User: What is the target?

Model: It is a RelE family toxin from a type II toxin-antitoxin system of Promicromonospora, possibly just one domain of the protein.

User: The binder is an antibody Fv, and these are the sequences.

Target: MSKRYSIAYRSSALRDLDKLRKSDQRAADKVKAAIDKLADEPRPWGSTKLSGHSEYRIAVNDHRVIYEISDAEVTVTVVKIGNRRDVYRGW

Starting Fv: VH: QVQLVESGAEVKKPGSSVKVSCKASGGTFNNDHFSWVRQAPGRGLEWMGRFNPPSGTANYAQNFPGRVTITADKSTSTVYMELRSLTSDDTAVYYCARNPAGSNLDVWGQGTMVTVSS VL: AIRMTQSPSTLSASVGDRVTITCRASQTISNGVAWYQQKPGKAPKLLIYDDDLLESGVPSRFSGSGSGTEFTLTISSLQPDDFATYYCQQFGSSNTITFGQGTRLEIK

Structure prediction before any mutation:
């Protein structure tokens, strides 16, 4: 039986989501729903492991959610949310 | 570092089946997805399906209806692909590859040549 | 399933050339496109993923670009080691992977 993971957010990722809600509420709702599904499956079919990094990302249309998985703590931590064009800037 | 080592070459008759193995080492087998991709001589890459060890489920390409079964043995970190009802069109190199979460194939096995001839 | 069509099918070029390979999808791709290099008798090697992210250990002369239905792989200054066949790959909403038909890059 798969464990159910807790979902945590870095403070900056909460701000990213809030900014998206202000500009496109429907996109923000879809992003939130995709994040919530990680609780049941932290490595879904559509996720990609970022090469050279410990993080993963999921895609929601043109948006990306970067997140970490701790199997030991049974926790997914959302690190960053942004458009594919700029979410990796400074990374 | 993750490595994928496949079983040796096979020569098969039409109508028979083949089962190719792929042993993973140096990684977290239960956290990765595994795909099988084949390539006929002089041809392109053709995805056959993938297996998700945590869920124990597989997804298959539509062009192999009912002919492919992908399974795994967690105790040996080995993924298997069985292709049934072989024809000469199934002559190809069969690769296993890792999808670390799903979409891209970052580590590949060396390939297993399967020759189907009468 | 989403079809991926590569152009050109064969490309002749010289060392030092800048080359571009195009991959066109039958539908919009939102989950990212990957690019692979394959040399004769060898397994494919991942070069680019998520449209434009470079796989670790891949030389920086390789780059990816594109969005929507059109994606490109560029080699900025072709080296002898780069003569190979290149494949694009997508993961669509149907939980299936599709490869382009390949582009063979040959020495002129």
């Amino acid at each position: 039986m798969s464990k159910r993971y807790s979902i945590a957010y870095r403070s900056s990722a909460l701000r990213d989501l809030d900014k998206l809600r202000k500009s496109d509420q429907r996109a923000a709702d879809k992003v939130k729903a995709a994040i919530d599904k990680l609780a049941d499956e932290p490595r879904p079919w559509g996720s990609t492991k970022l090469s050279g990094h410990s993080e993963y990302r999921i895609a929601v249309n043109d948006h990306r959610v970067i997140y970490e998985i701790s199997d030991a703590e049974v926790t997914v931590t959302v690190v960053k949310i942004g458009n594919r064009r700029d979410v990796y800037r400074g990374w | 570092q993750v490595q994928l080592v496949e079983s040796g070459a096979e020569v098969k008759k039409p109508g028979s089946s083949v089962k190719v193995s792929c042993k993973a080492s140096g990684g977290t087998f239960n956290n990765d997805h595994f795909s099988w991709v084949r390539q006929a001589p002089g041809r392109g890459l053709e995805w056959m399906g993938r297996f998700n060890p945590p869920s124990g489920t597989a997804n298959y390409a539509q062009n192999f209806p009912g002919r492919v079964t992908i399974t795994a043995d967690k105790s040996t970190s080995t993924v298997y692909m069985e292709l049934r009802s072989l024809t000469s069109d199934d002559t190809a190199v069969y690769y296993c590859a890792r999808n670390p979460a799903g979409s891209n194939l970052d580590v590949w096995g060396q390939g297993t040549m399967v020759t189907v001839s009468s | 399933a989403i079809r991926m069509t590569q152009s050109p099918s064969t490309l002749s070029a010289s060392v030092g050339d800048r080359v571009t390979i195009t991959c066109r999808a039958s539908q919009t791709i939102s989950n990212g496109v990957a690019w692979y290099q394959q040399k004769p008798g060898k397994a494919p090697k991942l070069l680019i993923y998520d449209d434009d992210l470079l796989e670790s250990g891949v030389p920086s002369r390789f780059s990816g670009s594109g969005s929507g239905t059109e994606f490109t792989l560029t080699i900025s200054s072709l080296q002898p080691d780069d003569f190979a066949t290149y494949y694009c790959q997508q993961f669509g909403s149907s939980n299936t992977i599709t490869f382009g038909q390949g582009t063979r890059l040959e020495i002129k």

Where is the site?

Model: It centres on the target loop from Arg43 to Gly52, which includes Trp45, and extends to a basic patch of Arg57, Arg64 and Arg84, along with Tyr88. Antibody residues are marked VH or VL and numbered sequentially along each chain; unmarked residues are the target's. All structures and binding changes here come from computer prediction, not measurement.

User: Does the mutant with glycine in place of VH Ala101 bind less well than the starting Fv?

Model: No, it is predicted to bind better. In CDR-H3, alanine rests against Ser47 and Tyr56, whereas glycine hydrogen bonds to Ser47 through its backbone. Dropping the methyl group may let the two loops fit together more easily. This mutant becomes the parent sequence, the best so far, on which further substitutions are made and judged.

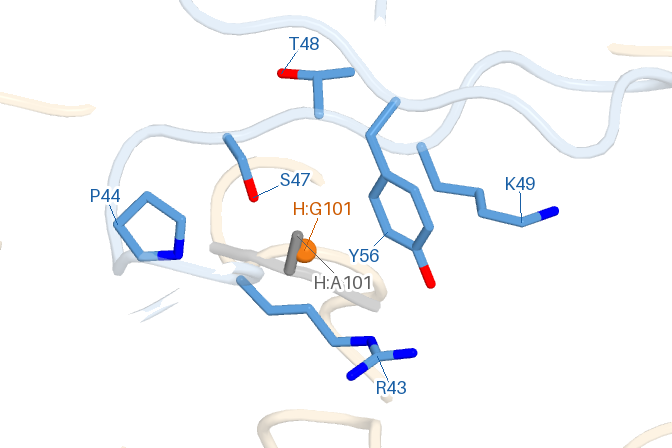
Glycine (orange) in place of VH Ala101 (gray), with target residues including Ser47 and Tyr56 in blue. In every panel, a dashed line is a polar contact in that particular model; only those that persist from model to model count as bonds in the text.

User: Characterise the combined effect of glutamine in place of VH Pro100, threonine in place of VL Ser30, aspartate in place of VL Asn31 and valine in place of VL Ser56.

Model: Favourable: predicted binding improves, and all four enter the parent sequence. VH Gln100 still touches Lys49 and adds a backbone hydrogen bond to it, plausibly because it has the amide hydrogen that proline lacks. VL Thr30 keeps the contacts with Asn61 and Arg64. VL Asp31 and VL Val56 retain backbone bonds to Arg57 and Ser51 respectively but give up side-chain ones, with valine leaning on Ser51 instead. No single substitution can be credited.

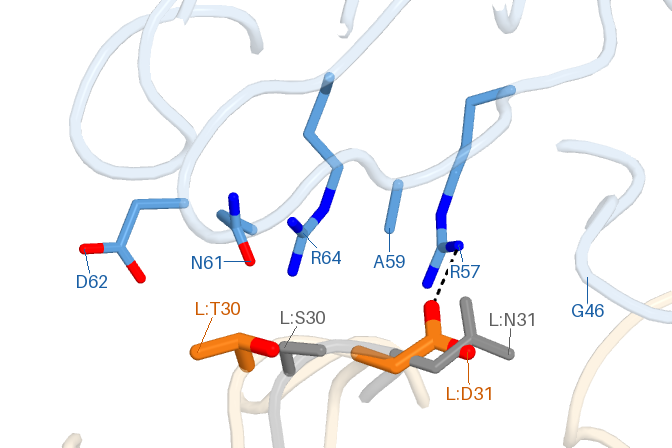
Threonine in place of VL Ser30 and aspartate in place of VL Asn31, near Arg57, Asn61 and Arg64.

User: Is binding lost with leucine in place of VH Gly101?

Model: Yes, predicted binding declines sharply. In the parent sequence, glycine only grazes Pro44, Ser47 and Thr48. Leucine presses against Arg43, Ser47 and Tyr56, and VH Asn31 loses its hydrogen bond to Arg43. The added bulk probably disturbs the fit, so glycine stays.

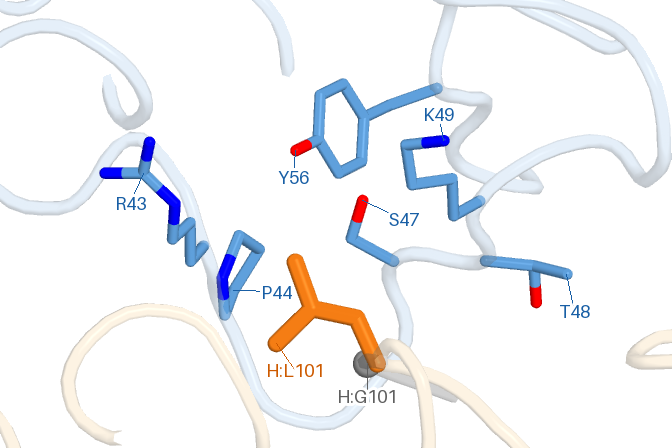
Leucine in place of VH Gly101, near Arg43, Ser47 and Tyr56.

User: Does the mutant with methionine in place of VL Leu53 bind less well than the parent sequence?

Model: Yes, less well in the prediction, so leucine stays. Both side chains lie against Tyr88 from CDR-L2, and the contacts do not clearly explain the drop. Branched leucine may suit the ring better than flexible methionine.

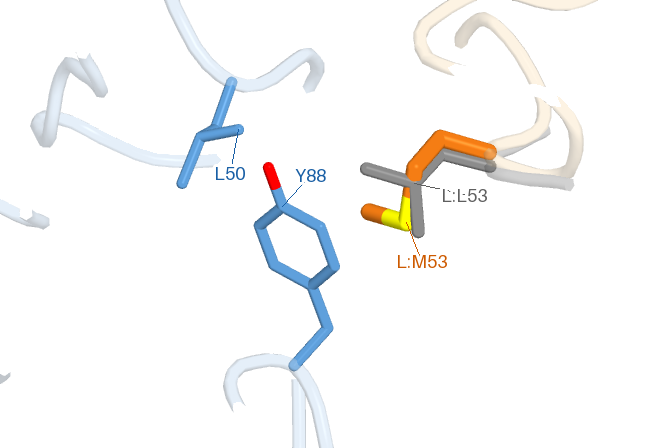
Methionine in place of VL Leu53, beside Leu50 and Tyr88.

User: Characterise the effect of tyrosine in place of VH Asn99.

Model: Unfavourable: modelled binding suffers, and asparagine is kept. Either residue touches Trp45 from CDR-H3, but the ring finds no new partner, and the VH Asn31 bond to Arg43 disappears. Tyrosine may be an awkward fit here.

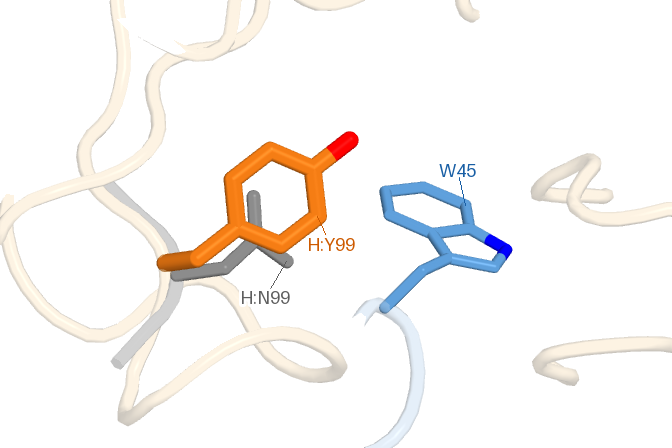
Tyrosine in place of VH Asn99, next to Trp45.

User: Is binding lost with tryptophan in place of VH Asn31?

Model: Yes, computed binding falls steeply, and the substitution is dropped. This CDR-H1 asparagine both touches and hydrogen bonds to Arg43. Tryptophan keeps the touch and reaches Asp71, but loses the bond. Its large ring may be hard to accommodate between these charged residues.

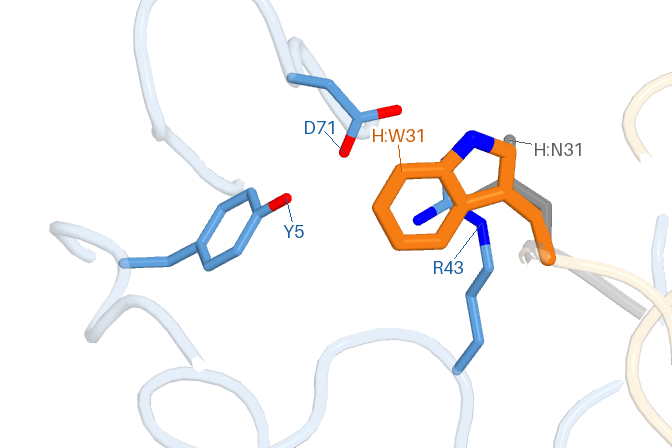
Tryptophan in place of VH Asn31, with Tyr5, Arg43 and Asp71.

User: Does serine in place of VL Asn95 weaken binding?

Model: No, the mutant is expected to bind about as well, and the parent sequence stands. In CDR-L3, both residues sit against Trp45 and hydrogen bond to it through their backbone, so the asparagine amide seems dispensable.

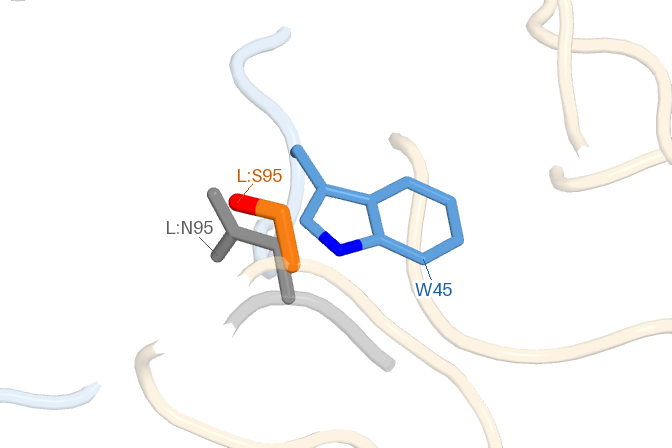
Serine in place of VL Asn95, beside Trp45.

User: Characterise the effect of threonine in place of VH Arg50.

Model: Neutral: predicted binding is essentially unaltered, and arginine remains. Threonine preserves this CDR-H2 contact with Trp45, while VH Asn59 moves into contact with that residue and VL Ile97 moves out. The positive charge appears unnecessary.

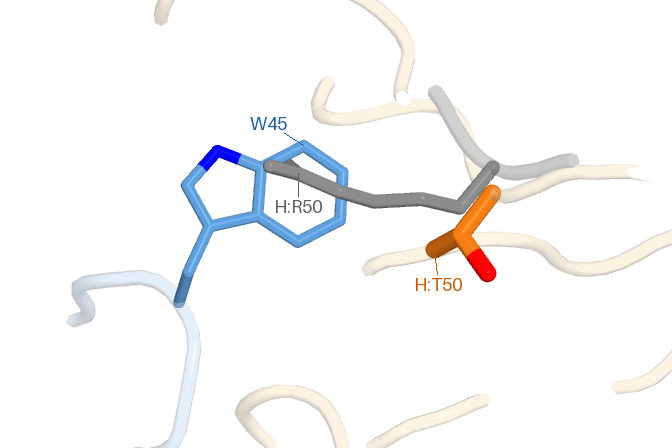
Threonine in place of VH Arg50, beside Trp45.

User: Is binding lost with glutamine in place of VH Gly101?

Model: Yes, a large decline is predicted, so glycine stays. Glutamine meets Arg43, Ser47 and Tyr56 and forms a backbone bond with Ser47, but VH Asn31 and VH His33 lose their hydrogen bonds to Arg43. A polar side chain fares as poorly as leucine, which points to size as the problem.

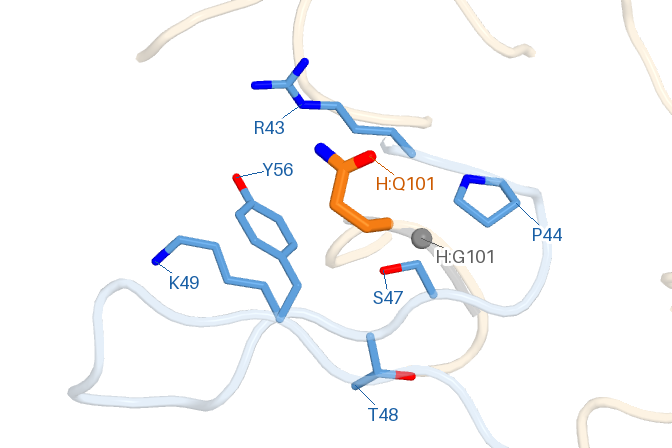
Glutamine in place of VH Gly101, near Arg43, Ser47 and Tyr56.

User: Does the mutant with aspartate in place of VH Gly101 bind less well than the parent sequence?

Model: Yes, far less well as modelled, and it is set aside. Aspartate touches Ser47 and Thr48 and hydrogen bonds to the backbone of Thr48 and Lys49. However, VH Gln100 loses its backbone bond with Lys49, and VH His33 leaves Trp45. The new bonds seem to come at the expense of the surrounding fit.

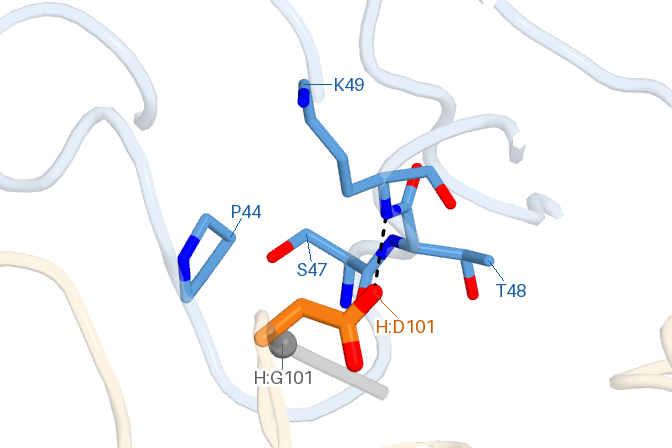
Aspartate in place of VH Gly101, near Ser47, Thr48 and Lys49.

User: Characterise the effect of aspartate in place of VH Asn99.

Model: Unfavourable: computed binding weakens, so asparagine stays. Aspartate hardly reaches Trp45, VH Gly102 loses its backbone bond with Ser47, and VH Gln100 rearranges its bonds. With tyrosine also worse, a small neutral residue may hold CDR-H3 in place best.

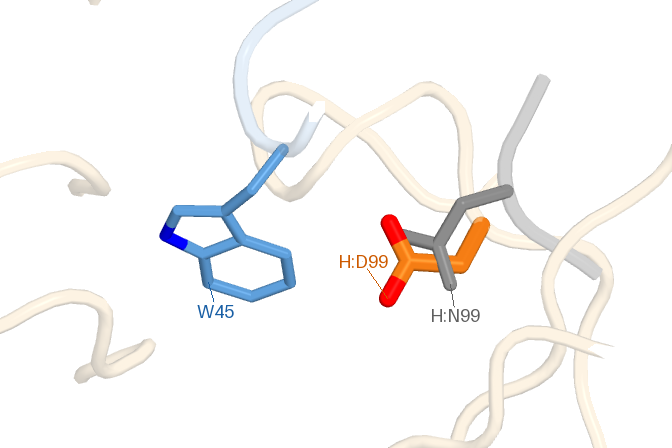
Aspartate in place of VH Asn99, next to Trp45.

User: Is binding lost with threonine in place of VH Asn31, arginine in place of VH Pro54, phenylalanine in place of VL Tyr49 and threonine in place of VL Asn95 together?

Model: No, predicted binding is roughly preserved, and the parent sequence is unchanged. Where proline has no lasting contact, VH Arg54 forms a salt bridge with Glu41 and bonds to the backbone of Lys3 and Asp40. VH Thr31, VL Phe49 and VL Thr95 still touch the target but lose hydrogen bonds to Arg43, Ser51 and Trp45 respectively. Gains and losses may cancel, or each may matter little.

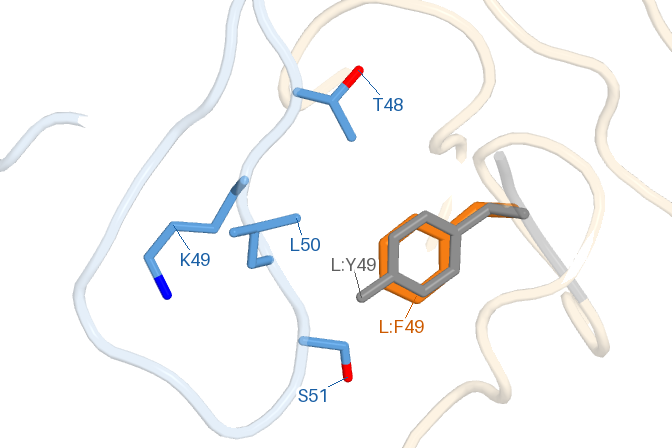
Phenylalanine in place of VL Tyr49, against Thr48, Leu50 and Ser51.

User: Does a mutant with alanine in place of VH Pro54, glycine in place of VH Gln100, asparagine in place of VL Asp31 and serine in place of VL Val56 bind less well?

Model: Yes, it is predicted to bind less well and is not kept. VH position 54 stays clear of the target, and the other three keep their backbone bonds. What goes is the side-chain contact of VH Gln100 with Lys49 and of VL Val56 with Ser51. Those losses could explain the result, though the substitutions cannot be separated.

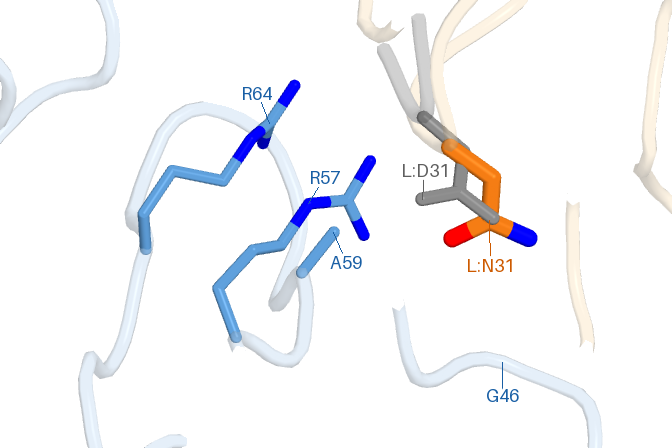
Asparagine in place of VL Asp31, near Arg57 and Arg64.

User: Characterise the combined effect of lysine in place of VH Arg50, histidine in place of VH Gly101, alanine in place of VH Gly102 and tyrosine in place of VL Asn95.

Model: Strongly unfavourable in the prediction, and none is retained. The original residues lie along the stretch from Pro44 to Thr48, but the mutant cannot be placed reliably, so its contacts are unknown. Histidine is a suspect, given the other results at VH position 101, but any of the four could contribute.

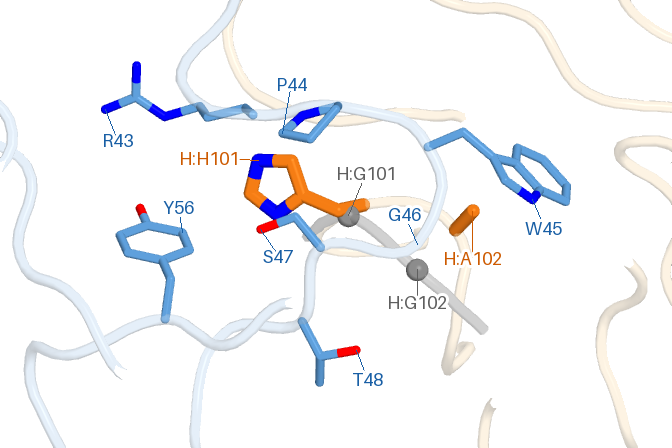
Histidine in place of VH Gly101 and alanine in place of VH Gly102, with Trp45, Gly46 and Ser47.

User: Is binding lost with phenylalanine in place of VL Ile97?

Model: No, a gain is predicted, and phenylalanine joins the parent sequence. Both residues contact Trp45 from CDR-L3, but an aromatic ring may match the indole better. VH Gly102 and VH Ser103 also gain hydrogen bonds along Gly46 and Ser47. VH His33 leaves Trp45, and the VH Asn31 bond to Arg43 goes, so that bond looks inessential.

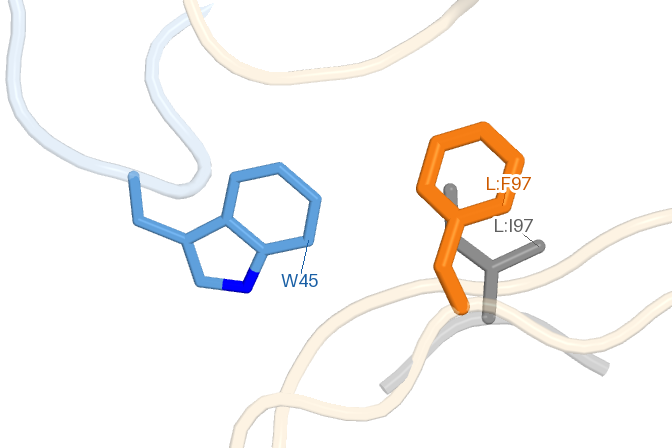
Phenylalanine in place of VL Ile97, beside Trp45.

User: Does the mutant with isoleucine in place of VH Ser103 bind less well than the parent sequence?

Model: Yes, it is expected to bind far less well, so serine stays. The serine hydroxyl in CDR-H3 bonds to Thr48 and the Ser47 backbone. Isoleucine keeps the backbone-to-backbone bond with Ser47 but cannot replace the hydroxyl, and VH Gly102 loses bonds to Gly46 and Ser47. A bulky hydrophobic group seems to disrupt this polar network.

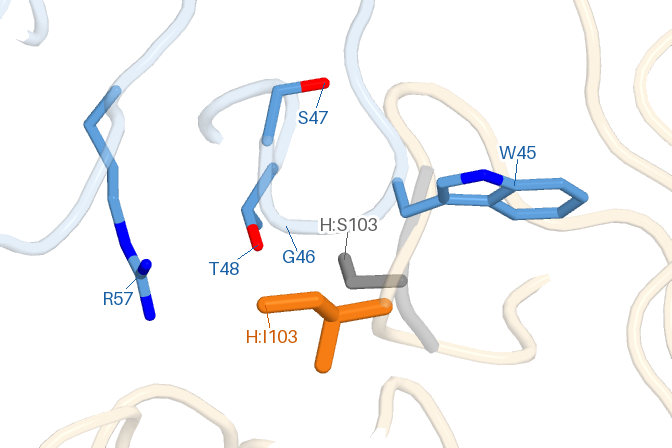
Isoleucine in place of VH Ser103, near Gly46, Ser47 and Thr48.

User: Characterise the effect of glutamate in place of VH Gly101.

Model: Unfavourable: predicted binding suffers badly, and glycine stays. Glycine now just brushes Ser47, Lys49 and Tyr56, while the glutamate mutant yields no trustworthy complex to inspect. Despite the basic residues nearby, the result fits a position with little room for a side chain.

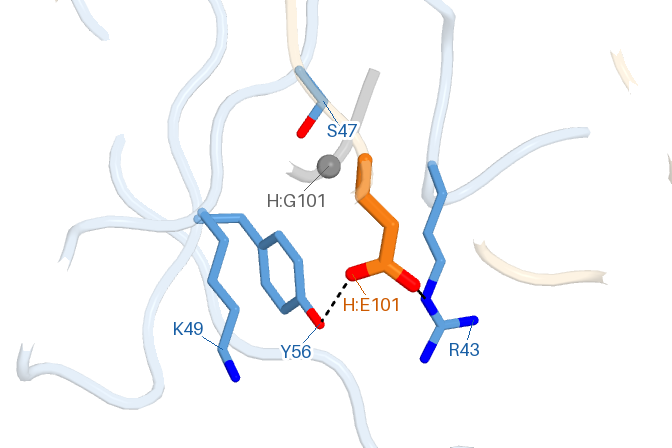
Glutamate in place of VH Gly101, with Arg43, Ser47, Lys49 and Tyr56.

User: Which design is best overall?

Model: The one carrying VH Gln100 and Gly101 with VL Thr30, Asp31, Val56 and Phe97. It is predicted to bind far better than the starting Fv, with a confidently modelled interface.

Final Fv: VH: QVQLVESGAEVKKPGSSVKVSCKASGGTFNNDHFSWVRQAPGRGLEWMGRFNPPSGTANYAQNFPGRVTITADKSTSTVYMELRSLTSDDTAVYYCARNQGGSNLDVWGQGTMVTVSS VL: AIRMTQSPSTLSASVGDRVTITCRASQTITDGVAWYQQKPGKAPKLLIYDDDLLEVGVPSRFSGSGSGTEFTLTISSLQPDDFATYYCQQFGSSNTFTFGQGTRLEIK

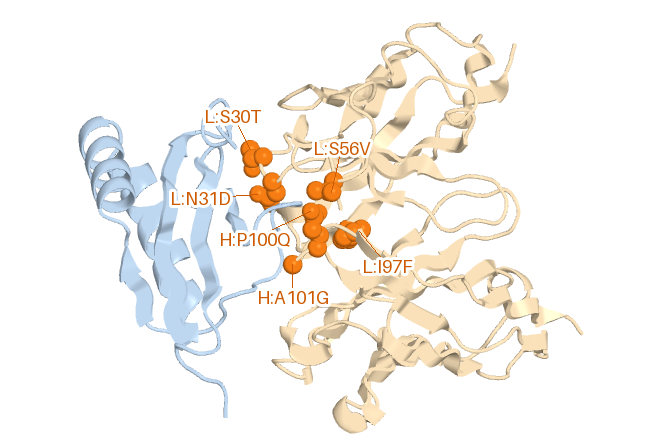
The final complex, with the target pale blue, the Fv pale orange and side chains that differ from the start as orange spheres.

User: What does this target want from a binder?

Model: The predictions favour a CDR-H3 that lies close along Gly46 to Lys49 and hydrogen bonds to its backbone, with glycine at VH 101, serine's small hydroxyl at VH 103 and neutral asparagine at VH 99. Trp45 favours aromatic phenylalanine at VL 97, while VH 50 and VL 95 tolerate small polar replacements. Tyr88 prefers leucine to methionine at VL 53. VH Gln100 and VL Thr30, Asp31 and Val56 are favoured as a group.

The modelled interface also rests on VL Asp50 pairing with Arg57 and Arg64, VL Asp51 with Arg84, and VL Tyr49 and VL Glu55 bonding to Ser51, though none is tested alone. Above all, the predictions argue against a side chain at VH 101, hydrophobic bulk at VH 103 and a large ring at VH 31, even where these add contacts.